# Substitutions in a minibinder against Marseilleviridae thioredoxin

The target is thioredoxin from Marseilleviridae: MKRTPQPQQTQRRVPQELNDSNFAAAIRSNKFYVVDAWASWCGPCRNMLPKFDELTAACARKDVSFAKVHVADPACSRLKEALKISSLPTFIIFKDGVEVSRKSGGDEVKAMAAWIDQFIGKPQ

The starting minibinder is: MSKKELLKAFEELEEMIEELGEEMGEANIDGPLLQNLFRFQMRVSREKNKLRGEHSEKMLKKYRKEYKKARKIVKKEVKKRKKEMKKAKQ

Computed backbone of the complex, before any changes:
């Protein structure tokens, strides 16, 4: 069996799961972070999960990371307050650990990609 | 109540709200009811994160009453949605 590659396996990026214990360190670990603040019992959030996975998988940029935060989980109790999440879903872009934009509610993959591209710019 | 007892009580309330949310999600309920339940949990979480003695004890009593009301509303809506799903199947 050939091993050099399972390129689709090694190329398939998935969003990182974050909570109170690891968010601060994670956000500082890359130039850009795109965060999906969601809850498992939120229908519109669940509809966006595969679209967010698609956005993650399609992004070739090494300086952009994608993460999701289950804000109704008690493990995210401080984080959801710190991020001031007031509706579901909420998507947030961080640059150098600082929020630069947020978007309330879901959208089509193309619209979400355009919004993200607006803030991450050209590869450095 | 001690600070440790208050913390545990608020954690339990957060979990109860999460469980109620899961029932709502299983019934595909969204819109204002979903957002209001989330915002209620946010208020509970915010008080848990601050824990201010007698103030927090008073808020815990208030939120337990609010939880009982939210539970009635969610349970009623879940029952309604299950009937709708059954009719759509026919």

All structures and effects on binding described here are computed predictions, plausible but never measured.

Trial 1. For R39Y, the model predicts greatly impaired binding to the target. In the starting design, which is the first parent sequence, Arg39 on binder helix 2 hydrogen-bonds to the backbone of target Ser86. With tyrosine, the binder cannot be placed reliably. A rigid aromatic ring may be unable to reach that backbone as the long, flexible arginine does.

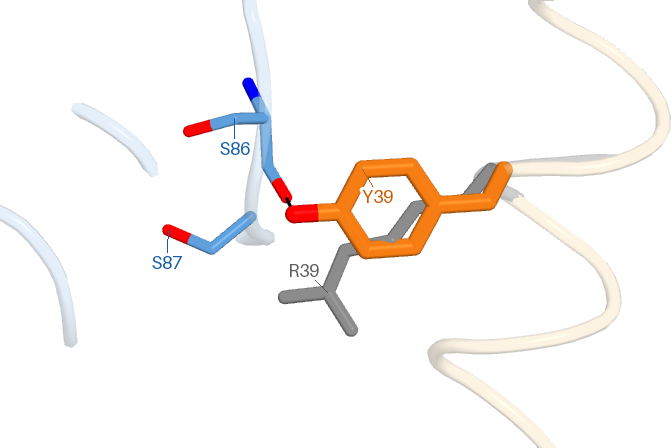
R39Y near target Ser86 and Ser87, with the old side chain gray, the new one orange and target residues blue. In every panel, a dashed line is a polar contact in that particular model; a bond that most other predictions lack is treated as absent in the text.

Trial 2. The computed verdict on F38Q/R39N is much worse binding. Phe38, on binder helix 2, rests against target Trp41, Val71, Ile85, Ser86 and Leu88, a largely hydrophobic patch. The pair puts a polar amide there and shortens the side chain that reaches Ser86, and no dependable complex emerges. Either substitution could be responsible.

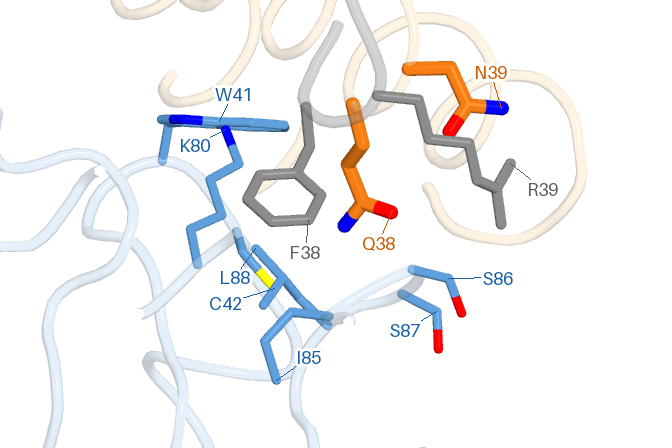
F38Q/R39N among target residues including Trp41, Ile85, Ser86 and Leu88.

Trial 3. The predicted outcome of F38D is a large loss of binding. Binder Phe38 now changes alone, and that is enough to leave the docking uncertain. Aspartate probably suffers twice over, giving up the ring's broad packing surface and bringing a charge that is costly to bury among nonpolar side chains.

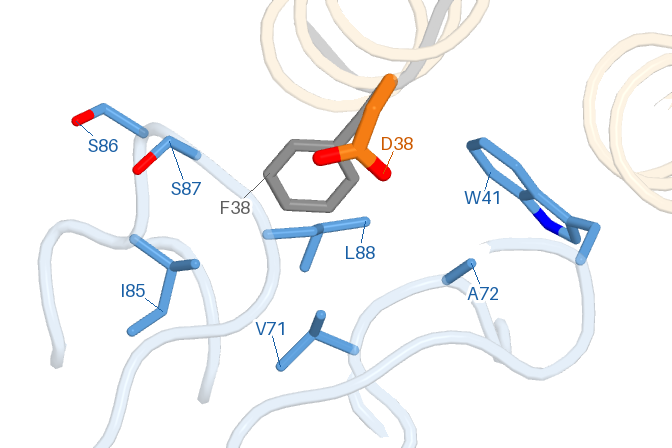
F38D overlaid on the parent's pose, with target residues including Trp41, Val71, Ile85 and Leu88.

Trial 4. The modelled effect of N49H on binding is favorable. Asn49, on binder helix 2, hydrogen-bonds to target Glu81 and the backbone of Ser77 while lying against Arg78. Histidine keeps all three partners and adds packing against Ser77, suggesting that its ring supplies more surface without sacrificing polar bonds. Elsewhere, binder Phe38 gains contact with target Ser87, while binder Glu14 and Gln41 lose hydrogen bonds to target Ser77 and Lys80, respectively. N49H joins the parent sequence.

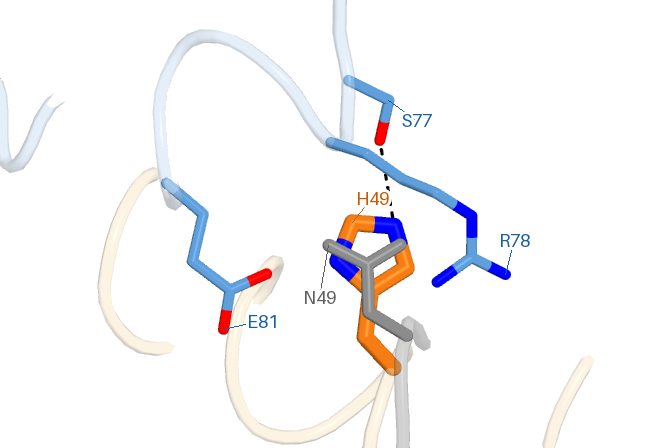
N49H with target Ser77, Arg78 and Glu81.

Trial 5. When D30I is introduced, the complex is predicted to be much weaker. Asp30 sits in a binder loop against target Pro44. Isoleucine might seem a natural partner for proline, yet the variant has no trustworthy placement. Perhaps the loop needs a small polar residue to hold its shape.

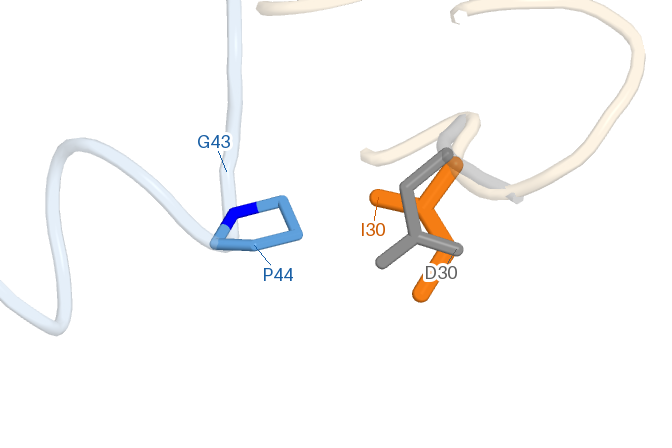
D30I overlaid on the parent's pose, beside target Gly43 and Pro44.

Trial 6. For G21F, the model predicts essentially unaltered binding. Gly21, on binder helix 1, only grazes target Trp41. Phenylalanine packs against that tryptophan, but binder Phe38 loses its own contact with it, so the gain and loss may cancel. The parent sequence stays as it is.

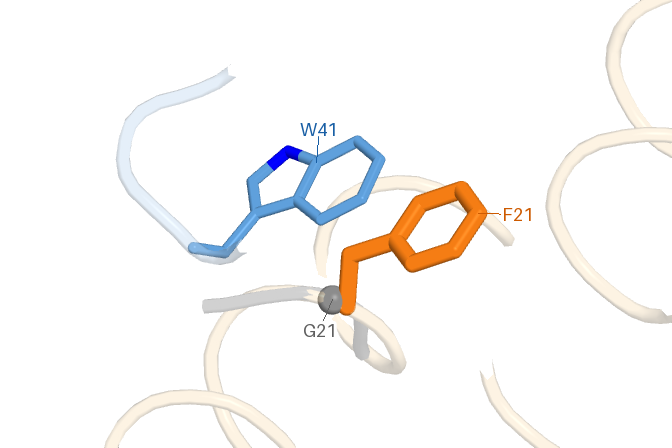
G21F beside target Trp41.

Trial 7. The verdict on E22Y/L34I is sharply worsened binding in the prediction. Glu22, on binder helix 1, only brushes target Trp41, whereas Leu34, on helix 2, nestles against target Trp41, Cys42 and Leu88. The variant finds no reliable binding position. Isoleucine branches closer to the backbone and may fit poorly, but its effect cannot be separated from the tyrosine's.

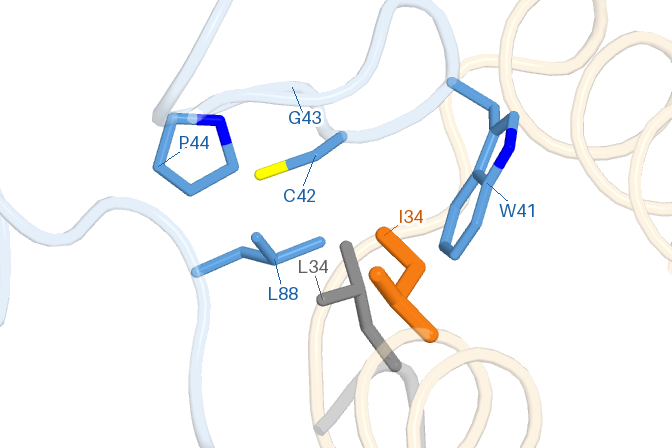
L34I with target Trp41, Cys42, Gly43, Pro44 and Leu88.

Trial 8. The expected outcome of Y63F is no real change in binding. This position lies on binder helix 3, and neither ring makes lasting contact with the target, which probably explains why removing the hydroxyl matters little. The substitution is not kept.

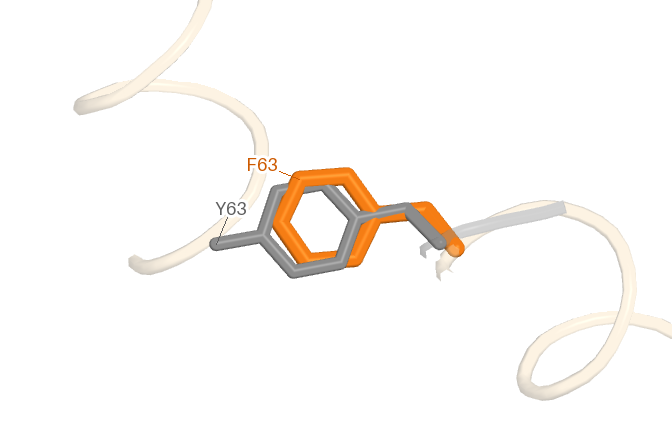
Y63F, with no target residue close enough to be drawn.

Trial 9. The predicted effect of F38I on binding is strongly detrimental. In the parent sequence, Phe38 touches target Trp41, Val71 and the whole stretch from Ile85 to Leu88. With isoleucine, the model cannot settle on a complex. Hydrophobicity alone therefore seems insufficient, and the size and flatness of the ring probably matter.

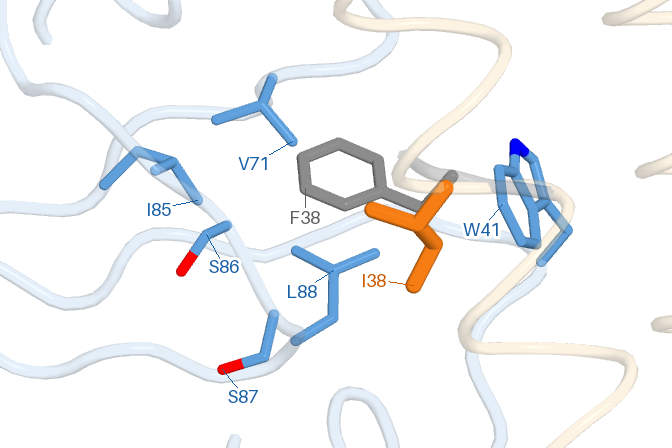
F38I overlaid on the parent's pose, with target Trp41, Val71 and Ile85 through Leu88.

Trial 10. When F38M/Q41M is introduced, the modelled complex is far weaker. Gln41, on binder helix 2, has only glancing contact with target Trp41 and Lys80, unlike the extensively packed Phe38. The variant's contacts are too uncertain to read. Loss of the ring is the likelier cause given trials 3 and 9, although Q41M may contribute.

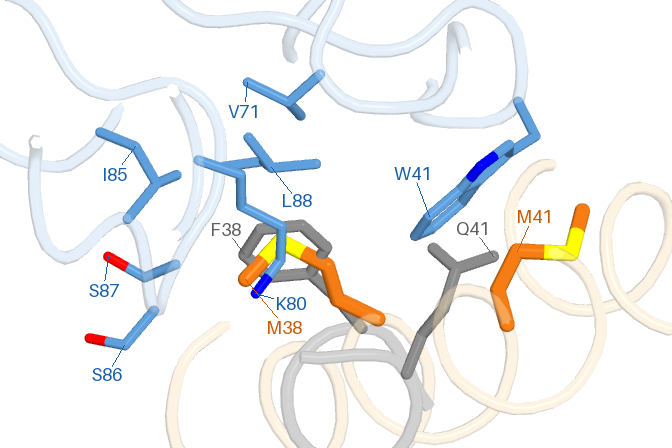
F38M/Q41M among target residues including Trp41, Val71, Lys80 and Leu88.

Trial 11. For N28F/H49N, the model predicts impaired binding. Binder loop residue Asn28 lightly touches target Arg46, and phenylalanine there finds no stable partner. Restoring binder Asn49 gives up packing on target Ser77, and binder Phe38 loses target Ser87. Binder Glu14, Glu22 and Gln41 regain hydrogen bonds, apparently without compensating. This mirrors trial 4, though N28F may share the cost.

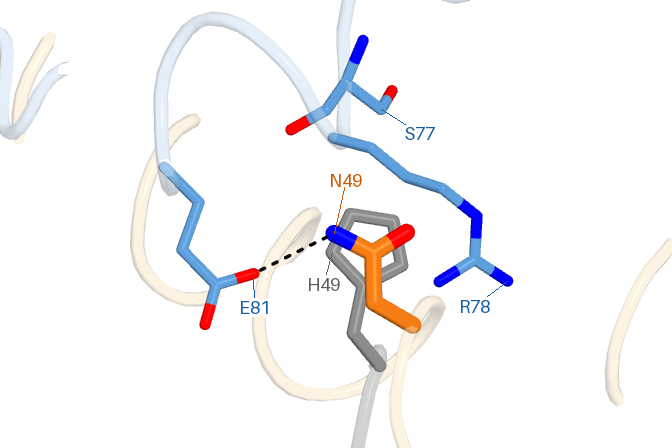
H49N with target Ser77, Arg78 and Glu81.

Trial 12. The computed verdict on R39S/S45E is much poorer binding. On binder helix 2, Arg39 hydrogen-bonds to the backbone of target Ser86, and Ser45 to target Lys80. Serine at position 39 is probably too short, while glutamate at 45, though it could pair with Lys80, may be crowded or repelled by target Glu81. Without a credible model of the complex, both ideas remain conjecture.

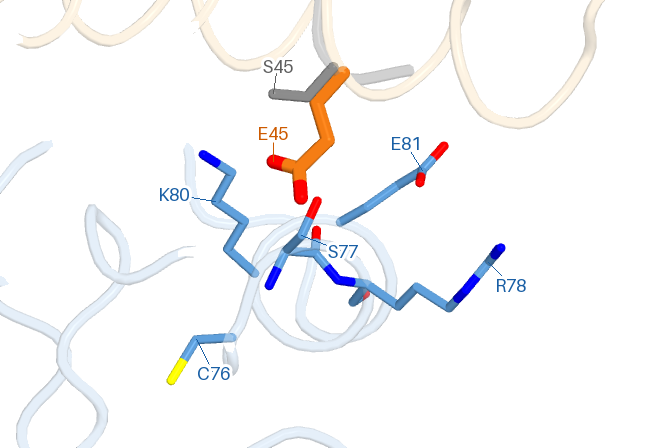
S45E overlaid on the parent's pose, with target residues including Ser77, Lys80 and Glu81.

Trial 13. The predicted outcome of R46N/H49W is a large loss of binding. At position 46 of binder helix 2, asparagine lies against target Glu81 as arginine does. Binder Trp49 retains only the contact with target Arg78, losing histidine's hydrogen bonds to Ser77 and Glu81. The larger ring may suit this polar site poorly, and removing a positive charge beside Glu81 may add to the damage.

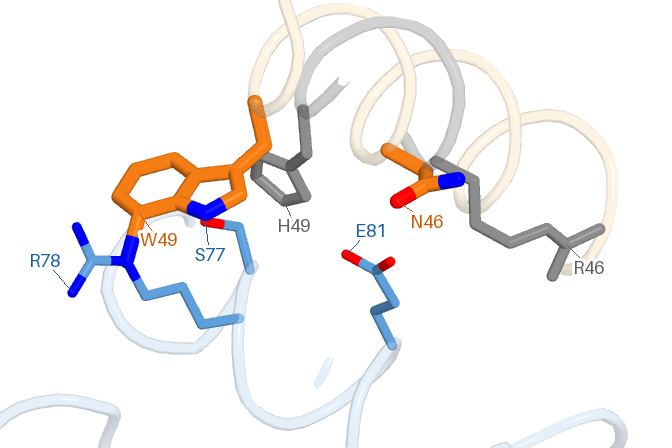
R46N/H49W with target Ser77, Arg78 and Glu81.

Trial 14. The modelled effect of D30Q on binding is detrimental. Glutamine preserves the loop's contact with target Pro44. Binder Gln41 and Met42 gain contacts with target Lys80 and Glu81, respectively, but binder Glu18 loses a hydrogen bond to target Trp41. Together with D30I, this suggests that aspartate's short length or charge matters beyond simple polarity.

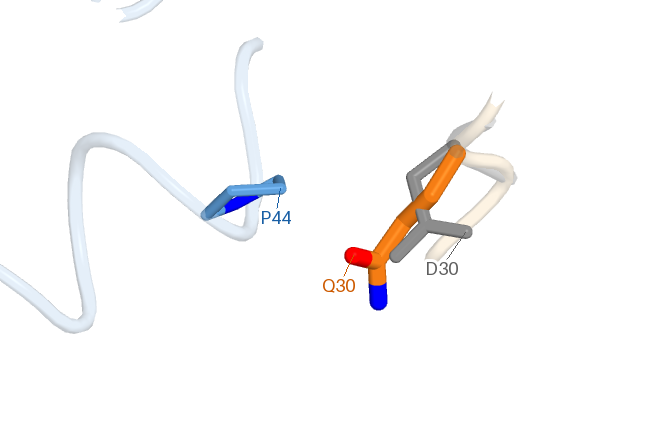
D30Q beside target Pro44.

Trial 15. When R46M is introduced, the complex is expected to be weaker. Both arginine and methionine at this binder position rest against target Glu81, so the contacts alone do not explain the result. A reasonable inference is that arginine's positive charge attracts the glutamate, which neutral methionine cannot do.

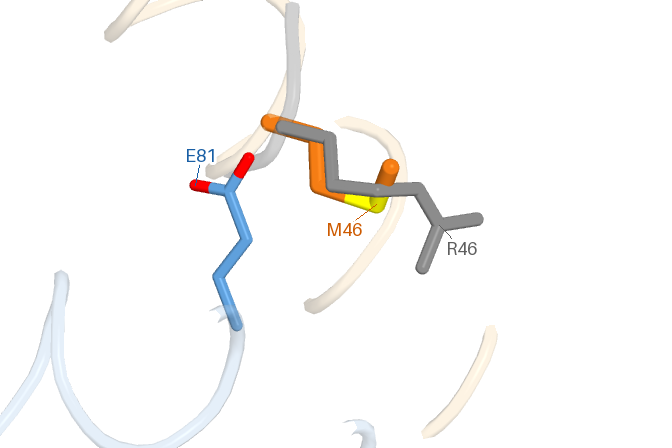
R46M beside target Glu81.

Trial 16. For G21L/A27V, the model predicts greatly improved binding. Both positions lie on binder helix 1. Leu21 packs against target Trp41, which glycine hardly reaches, and binder His49 gains packing against target Glu81. Position 27 has no persistent target contact before or after. Leucine may cover the tryptophan without displacing binder Phe38 as phenylalanine does in trial 6, but valine could help indirectly, so the credit belongs to the pair. Both enter the parent sequence.

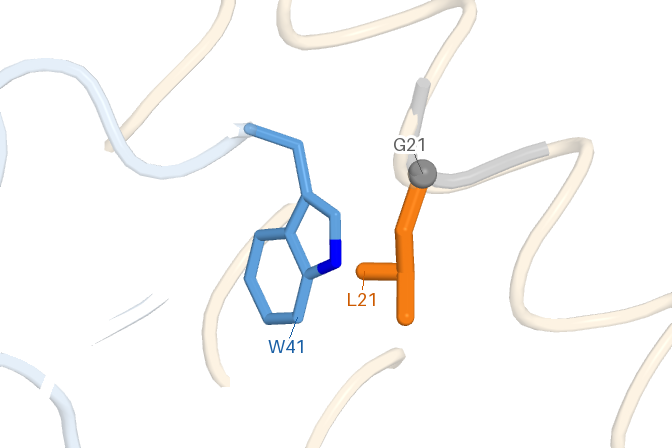
G21L beside target Trp41.

Trial 17. The predicted verdict on L21M/M42Y is much worse binding. Binder Met21 still meets target Trp41, and on helix 2, Tyr42 extends methionine's contacts with target Lys80 and Glu81 to Lys84 and Ile85. Other contacts form too, but the binder loses the salt bridge from Glu14 to target Lys80, the packing of Gln35 on target Ser87 and the bond from Arg39 to target Ser86. The bulky tyrosine may shift the interface, although neither substitution is tested alone.

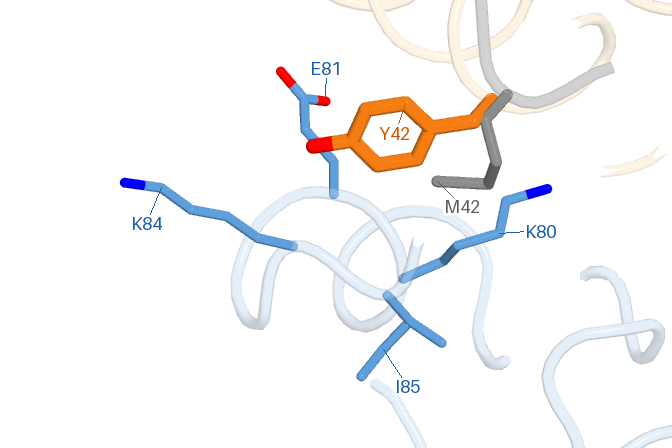
M42Y with target Lys80, Glu81, Lys84 and Ile85.

Trial 18. The computed outcome of G25F is a large loss of binding. Gly25, on binder helix 1, just skims target Trp41 and Arg46, while phenylalanine packs against both. These added contacts do not account for the loss. Possibly the helix approaches too closely here to accommodate a large ring without strain.

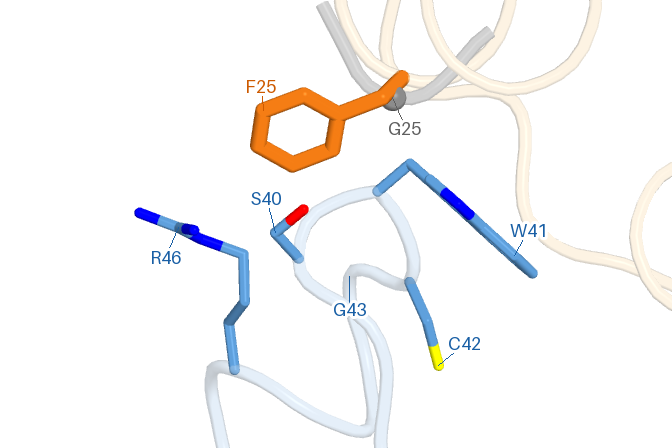
G25F with target Ser40 through Gly43 and Arg46.

Trial 19. The predicted effect of Q35F/F38V on binding is severely detrimental. Gln35, on binder helix 2, lies against target Ser87 and hydrogen-bonds to the backbone of Leu88, a bond that phenylalanine's side chain cannot make. Valine also fills much less of the hydrophobic patch than binder Phe38. The variant yields no convincing complex, and either change could be the cause.

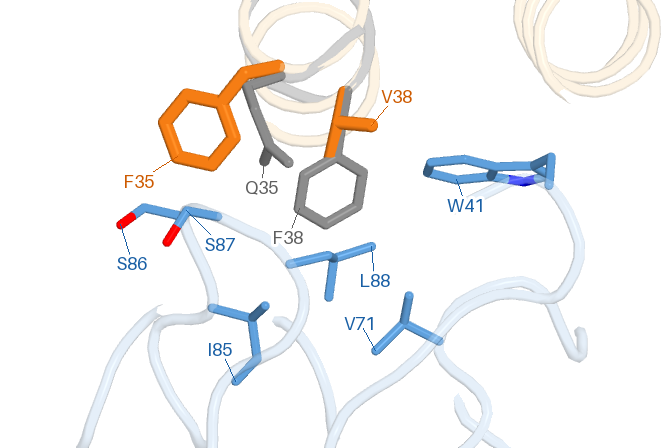
Q35F/F38V overlaid on the parent's pose, with target Trp41, Val71 and Ile85 through Leu88.

The best design overall carries G21L/A27V/N49H, has a confidently modelled interface and is predicted to bind far better than the start: MSKKELLKAFEELEEMIEELLEEMGEVNIDGPLLQNLFRFQMRVSREKHKLRGEHSEKMLKKYRKEYKKARKIVKKEVKKRKKEMKKAKQ

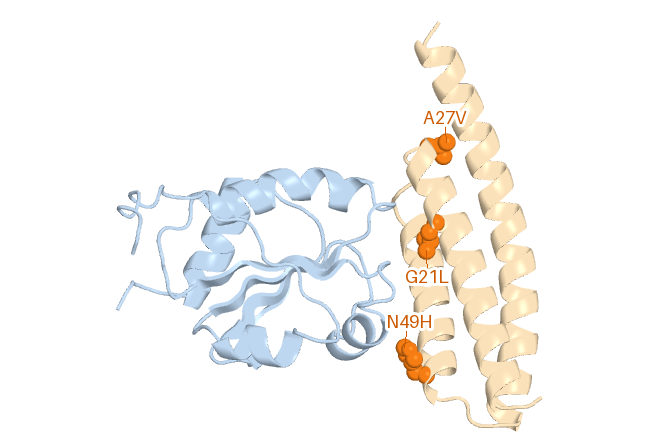
The whole final complex, with the target pale blue, the binder pale orange and the side chains of G21L/A27V/N49H as orange spheres.

The predictions favor a binder that covers the target's hydrophobic patch around Trp41, Val71, Ile85 and Leu88 with well-fitted nonpolar side chains. Binder Phe38 supplies the central aromatic ring, with Leu34 alongside and Leu21, favored together with Val27, adding cover on Trp41. Around this core, they favor keeping long polar side chains: binder Gln35 and Arg39 for the target backbone at Leu88 and Ser86, and binder Glu18 for target Trp41.

Along the target's polar helix, the predictions favor hydrogen bonding and complementary charge. Binder His49 engages target Ser77, Arg78 and Glu81, binder Arg46 faces Glu81, and binder Glu14 pairs with target Lys80, with the binder's flexible Met42 packed close by. They disfavor replacing binder Phe38, Arg39, Arg46 or the loop's Asp30 with any of the residues tried, and placing a bulky ring at position 25. Larger rings at 42 and 49 are also suspect, though each is seen only in a pair. Extra packing appears most useful when it leaves the central contacts intact.